Mutating a nanobody against a YwqK family antitoxin

The surface covered by this nanobody was made mostly of the target's strands, with aromatic and other nonpolar side chains lying among lysines and glutamates. The target was a bacterial YwqK family antitoxin, possibly just one domain of it. All structures and binding outcomes here came from computer prediction, and none was measured in an experiment.

Target sequence: MNHLLFYFLLSISILFSENRNIVHTEIYYNGNIKSITNHVKHGKGIRKWSHEEYDIDGNKHGAWIGWDENGLMSYETVWEFGIYRQYREWHSNGEKKLIMKYDKEGNLTLFKKWNEEGKELVEDLSLHDH

Starting nanobody sequence: QVQLQESGGGLVQAGGSLRLSCAASGRISSFNYMGWYRQAPGKERELVATIFNNGTTFYADSVRGRFTIARDNAKNTVYLQMNSLNPEDTAVYYCNAVLVPEGPGPSREYWGQGTQVTVSS

In silico complex, binder last:
């Protein structure tokens, strides 16, 4: 991955030659990383391809996101103070594909899937006790 | 590269039973979940049963009480025991495994080639 540049409460962009990542970093007042958003040159444009967030102590926190070549959100993982809470994914056509949610103990509390036409595949499935 | 191979399909009379097997070339304990889908002629592929790495299971309402999904990590195999079969269960059954990376990237899905189950009246 490319270099990180820090700037207090502000975005920082480094422009490189073609084929380099452009990184936007946010930091907390104590200098710890709050978020990193990576961009890539794609043809004549610039697009996001990944985003990650942290809490003030450096644990995974908030949304961790990837985008596809067309700029559509491809997946999202949600962390809460280092605890894995949710996963979402989309088909390449933008329709929902998968959602999983977890409680703080790591037990699955929601599981849904859809096909590329948007039809739910797990209709009437029940979660069993964990 | 993970490969999944189904077996155990065939022709059975209504009321009968079959046991499907899905052998994996990799360690199945590495997947977040595995499961079975089915697709009947002229119909969309539908989820039948899912088993998570912690043993939690889910079933479609149409098969609940009749089908049981189970895994054997030592044999790298997931099973679908199908009892009280009826003609509506006729379909190609596909094994599926899903890995959700902890790092960056979307989930990785792996599919078998499918095995035919035919239930005659």

Residues are numbered sequentially along each chain, not by an antibody scheme. Initially, the binder's CDR1 and CDR2 loops covered the target's Met100, Leu108, Phe111 and Leu125, while CDR3 ran along its Tyr75, Tyr87 and Glu89. Each variant was made from, and compared with, the best design so far, called the parent.

The first variant carried Tyr33Glu in CDR1, where the tyrosine had rested against the target's Met100 and Phe111. Once this mutation was made, the predicted interaction was severely undermined. No reliable binding pose emerged, plausibly because a charged carboxylate made a poor substitute for a ring on this nonpolar patch.

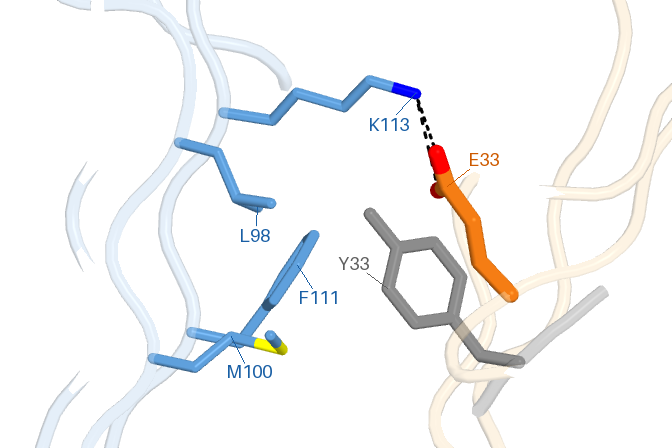
Tyr33Glu, with the old side chain in gray, the new one in orange and the target's Leu98, Met100, Phe111 and Lys113 in blue. Here and below, any dashes link polar atoms that lie close in one sampled model; the text goes by what most predictions agree on, which may be fewer bonds.

Pro104Gly changed a CDR3 proline that only grazed the target's Tyr75. In predicted binding, this variant was improved, and it became the parent. The glycine made equally little contact, and the binder's Glu102 lost a backbone hydrogen bond to the target's Lys60. The contacts did not explain the gain, though a more flexible loop may have settled more comfortably.

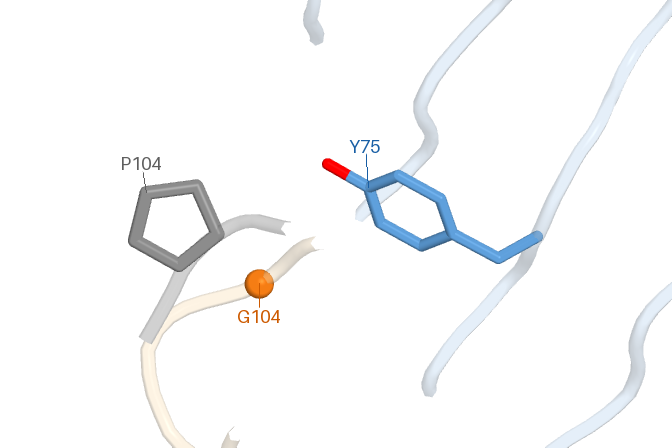
Pro104Gly beside the target's Tyr75.

Tyr33Phe was paired with Gly105Arg in CDR3. The tyrosine had touched the target's Met100, Phe111 and Lys113, and the glycine backbone had hydrogen-bonded to its Tyr75. With both changes, the binder was predicted to bind worse. Phe33 lay against the target's Leu98, Met100 and Phe111 but no longer Lys113, while Arg105 kept the backbone bond. Either the missing hydroxyl or the added bulk could have been responsible.

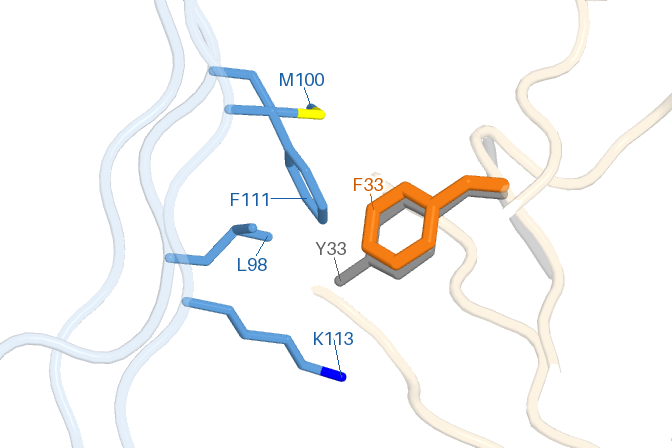
Tyr33Phe with the target's Leu98, Met100, Phe111 and Lys113.

Gly105Leu, made alone, replaced the same glycine bonded to the target's Tyr75. It lowered predicted affinity sharply. The leucine merely brushed the target's Tyr75 and Tyr87, and the binder's Gly104 took over the bond to Tyr75. Nearby, the binder's Ser107 lost its backbone bond to the target's Glu89, suggesting that the side chain had disturbed the loop's fit.

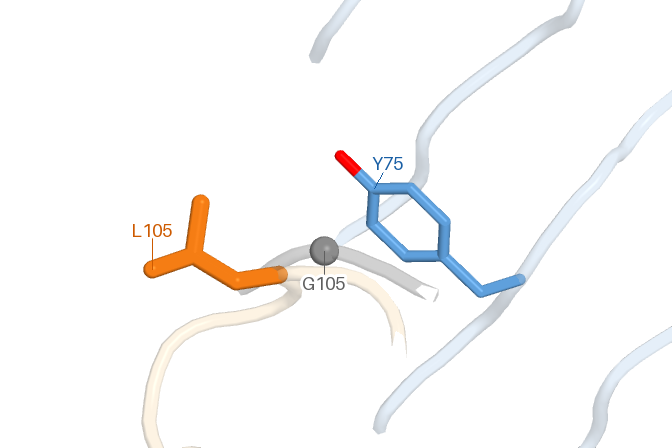
Gly105Leu beside the target's Tyr75.

Arg108Gln altered a CDR3 residue with no lasting target contact. With it in place, the binder roughly matched the parent in the prediction, and the parent was retained. The glutamine found no steady partner either, so the charge here probably mattered little.

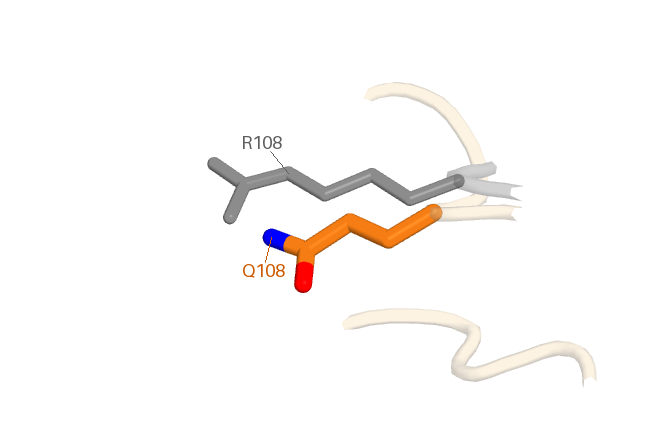
Arg108Gln, with no target residue close enough to be drawn.

Gly105Met put a flexible, unbranched side chain on the backbone that bonded to the target's Tyr75. The modelled interaction was weakened, though less than with leucine. Methionine kept that bond, but the binder's Ser107 again lost its backbone bond to the target's Glu89. The loop seemed to prefer no side chain at position 105.

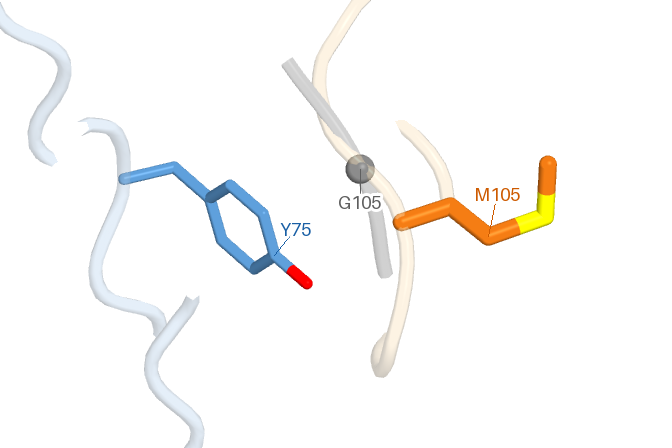
Gly105Met beside the target's Tyr75.

Asn96Leu and Ser107Thr came together in CDR3. The asparagine had hardly reached the target's Lys113, whereas the serine had made backbone hydrogen bonds to its Tyr87 and Glu89 and a side-chain bond to Glu89. Predicted binding was greatly impaired. Leu96 stayed marginal, and Thr107 pressed against both of the serine's partners but lost the backbone bond to Glu89. The binder's salt bridges to the target's Lys113 and Lys119 also vanished. Threonine's extra methyl may have crowded the site, but Asn96Leu could not be ruled out.

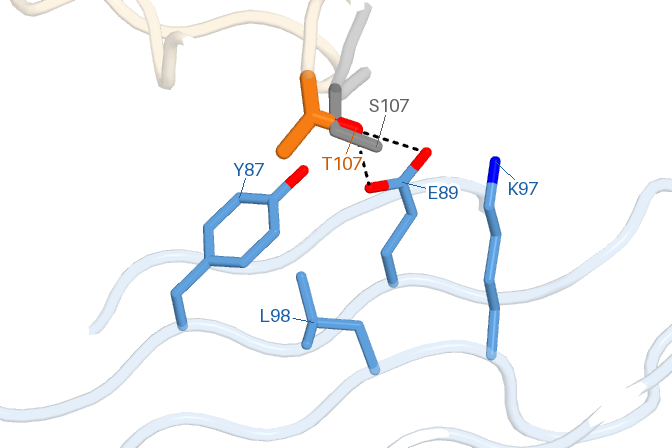
Ser107Thr with the target's Tyr87, Glu89, Lys97 and Leu98.

Pro106Arg replaced a CDR3 proline lying against the target's Tyr75. This variant was expected to bind better, and it became the parent. The arginine stayed against Tyr75, formed a salt bridge with the target's Glu89, and hydrogen-bonded to the side chain of its Ser74 and the backbones of Ser74 and Trp90. These bonds probably outweighed the nearby positive charge of the target's Lys97. Elsewhere, the binder's Glu109 switched its salt bridge from the target's Lys113 to Lys97, and its Tyr59 and Arg64 reached the target's His128.

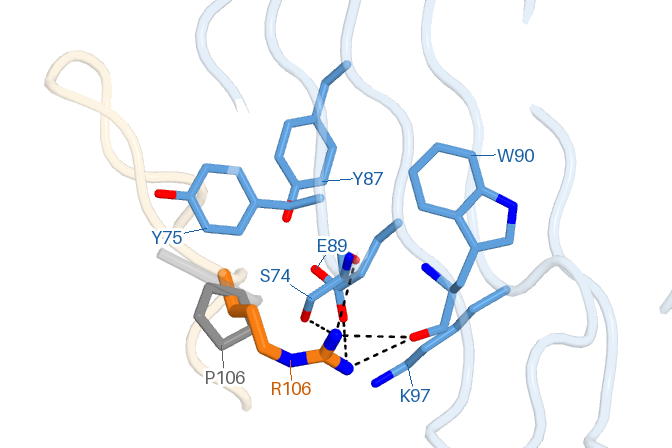
Pro106Arg with the target's Ser74, Tyr75, Tyr87, Glu89, Trp90 and Lys97.

Val100Gln changed a CDR3 valine nestled against the target's Tyr87 and Met100. It left predicted affinity about unchanged and was not kept. The binder adopted a different pose, with the glutamine on the target's Tyr75, so the tie did not show that glutamine could fill the valine's role.

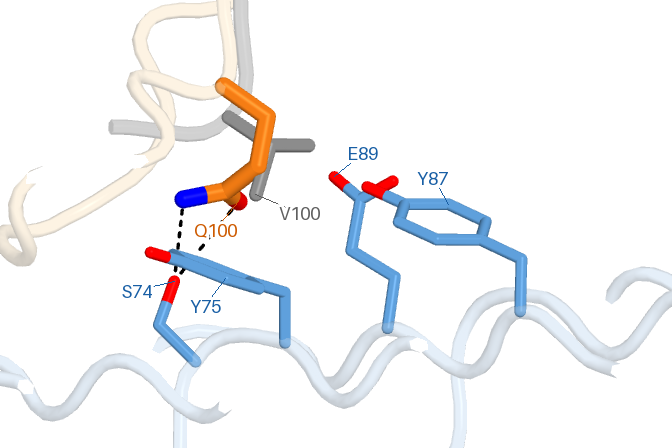
Val100Gln, with the old binder laid onto the new pose, near the target's Ser74, Tyr75, Tyr87 and Glu89.

Tyr33Trp enlarged the ring that sat on the target's Met100 and Phe111. With tryptophan in place, the binder underperformed the parent in the prediction. The new ring kept both partners and added the target's Leu98, but the pose shifted, and the binder's Thr50, Phe52 and Phe58 each gave up nonpolar packing. The extra bulk apparently displaced its neighbors.

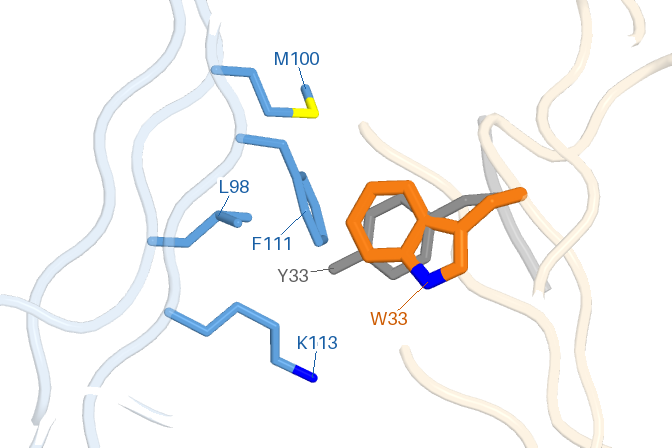
Tyr33Trp with the target's Leu98, Met100, Phe111 and Lys113.

Val100Tyr put a ring where the valine had met the target's Tyr87 and Met100. Once it was introduced, the computed interaction became much weaker. The tyrosine kept both partners, but the binder shifted and its Tyr33 came off the target's Met100 and Phe111. As with glutamine, a larger residue seemed not to fit the existing pose, and here the rearrangement was costly.

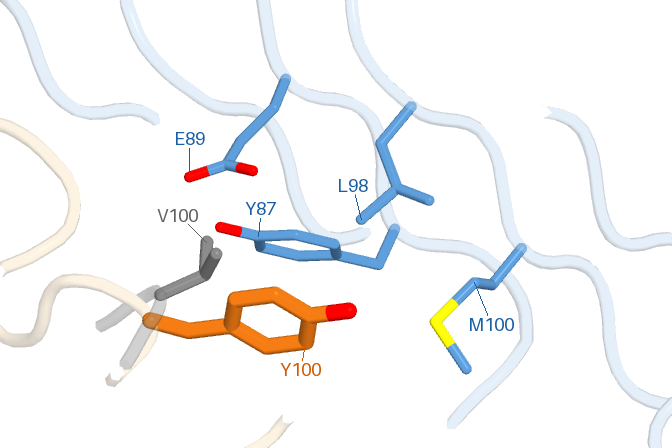
Val100Tyr, with the old binder laid onto the new pose, near the target's Tyr87, Glu89, Leu98 and Met100.

Asn54Ser in CDR2 was combined with Glu109Asp in CDR3. The asparagine had no steady contact, and the glutamate had a salt bridge to the target's Lys97. Predicted binding improved, and both mutations passed into the new parent. Ser54 remained without a partner, and the shorter Asp109 scarcely reached Lys97. The contacts offered no explanation, and neither mutation could be credited alone.

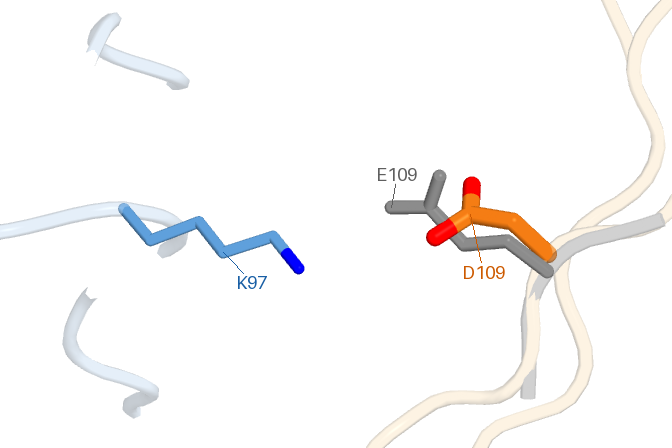
Glu109Asp beside the target's Lys97.

Gly105Tyr and Ser107Ala together changed the residues hydrogen-bonded to the target's Tyr75 and to its Tyr87 and Glu89, respectively. The binder was predicted to bind far worse. Tyr105 lost the bond to Tyr75, and Ala107 held on to Tyr87 but no longer bonded to Glu89. Bulk at 105 and the missing hydroxyl at 107 may both have contributed.

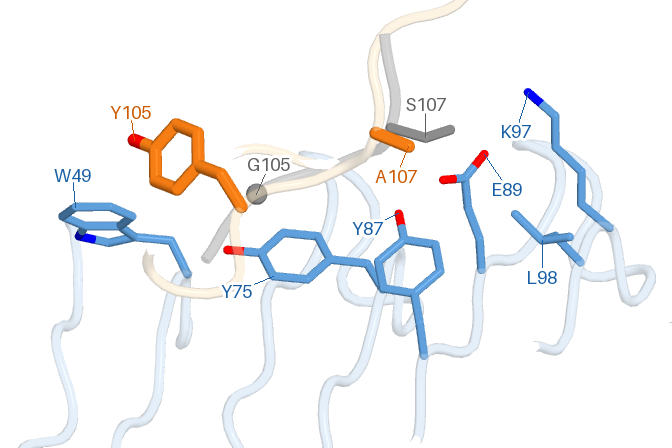
Gly105Tyr and Ser107Ala with target residues including Tyr75, Tyr87 and Glu89.

Phe58His altered a CDR2 ring that spanned the target's Leu108, Phe111 and Leu125. It lowered predicted affinity. Histidine retained only Leu125, and the binder's Thr50, Phe52 and Val100 also lost packing. A smaller, more polar ring probably covered this patch less well.

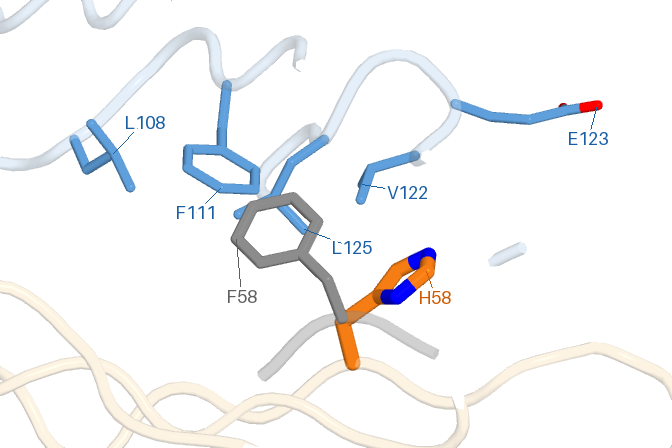
Phe58His with the target's Leu108, Phe111, Val122, Glu123 and Leu125.

Tyr33Ala was made alongside Thr57Ser in CDR2. In this parent, the tyrosine lay on the target's Met100 and Phe111 and hydrogen-bonded to its Lys113, while the threonine bonded to its His130. The variant fell short of the parent in predicted binding. The pose shifted, Ala33 kept only Phe111, and Ser57 had no steady contact. Losing the ring was a likely cause, although the pairing left that unproven.

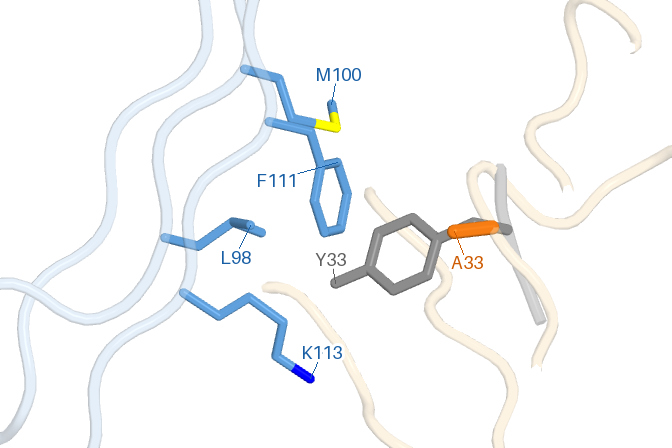
Tyr33Ala with the target's Leu98, Met100, Phe111 and Lys113.

Phe52Lys replaced a CDR2 ring set against the target's Met100, Leu108 and Phe111. With this change, the modelled interaction was badly undermined. The binder had no dependable pose, probably because a charge had replaced a ring amid nonpolar residues.

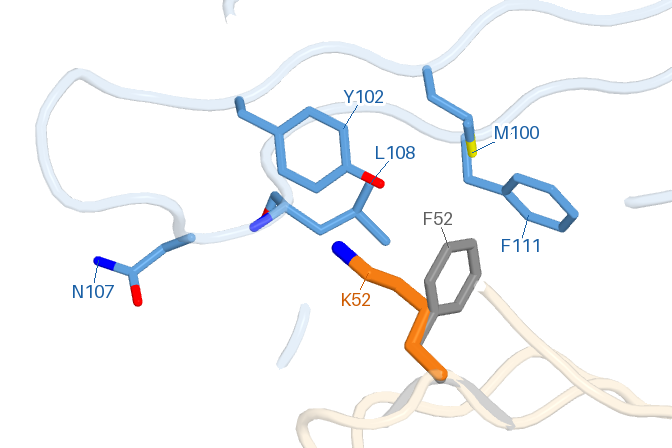
Phe52Lys, laid onto the parent's pose, with target residues including Met100, Leu108 and Phe111.

Phe58Ser and Ser107Tyr changed both the ring on the target's Leu108, Phe111 and Leu125 and the serine bonded to its Tyr87 and Glu89. Predicted binding was heavily impaired. No trustworthy pose was found, and either lost packing at 58 or crowding at 107 could have been to blame.

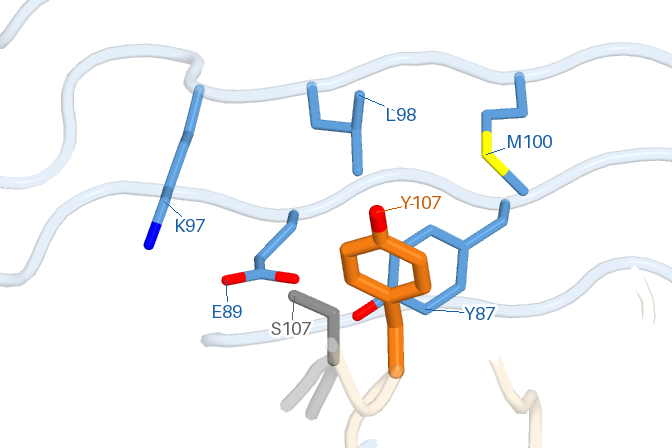
Ser107Tyr with the target's Tyr87, Glu89, Lys97, Leu98 and Met100.

The best design overall carried Asn54Ser, Pro104Gly, Pro106Arg and Glu109Asp. It was predicted to bind far better than the starting nanobody, with moderate confidence in the modelled interface.

Final nanobody sequence: QVQLQESGGGLVQAGGSLRLSCAASGRISSFNYMGWYRQAPGKERELVATIFNSGTTFYADSVRGRFTIARDNAKNTVYLQMNSLNPEDTAVYYCNAVLVPEGGGRSRDYWGQGTQVTVSS

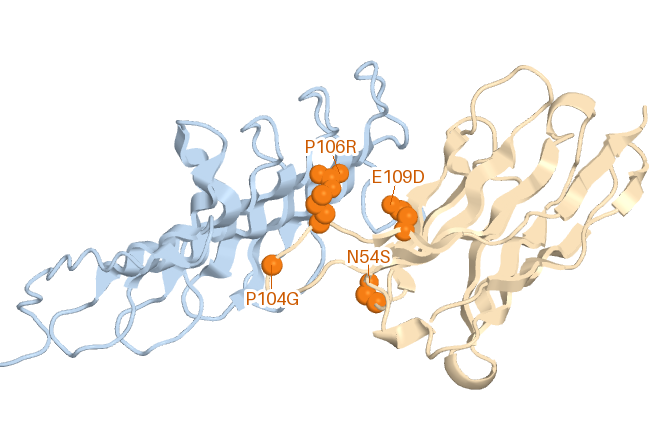
The final complex, with the target in pale blue, the binder in pale orange and the side chains that differ from the start as orange spheres.

On the target's nonpolar patch of Met100, Leu108, Phe111 and Leu125, the predictions favored well-fitted aromatic rings: phenylalanine at binder positions 52 and 58, and tyrosine at 33, where it could also bond to the target's Lys113. Charge at 33 or 52 was especially costly, and more bulk at 33 did not help. A compact valine at binder position 100 suited the existing pose.

Along the target's Tyr75, Tyr87 and Glu89, the predictions favored glycine at binder positions 104 and 105, arginine at 106 to reach the target's Glu89 and Ser74, and serine at 107, though that serine was only ever changed alongside another residue. The binder's Arg108 and its salt bridge from position 109 appeared dispensable. The changes to avoid, by these predictions, were those that added a side chain at 105, broke the hydrogen bonds from 107, or pulled the aromatic rings off the nonpolar patch.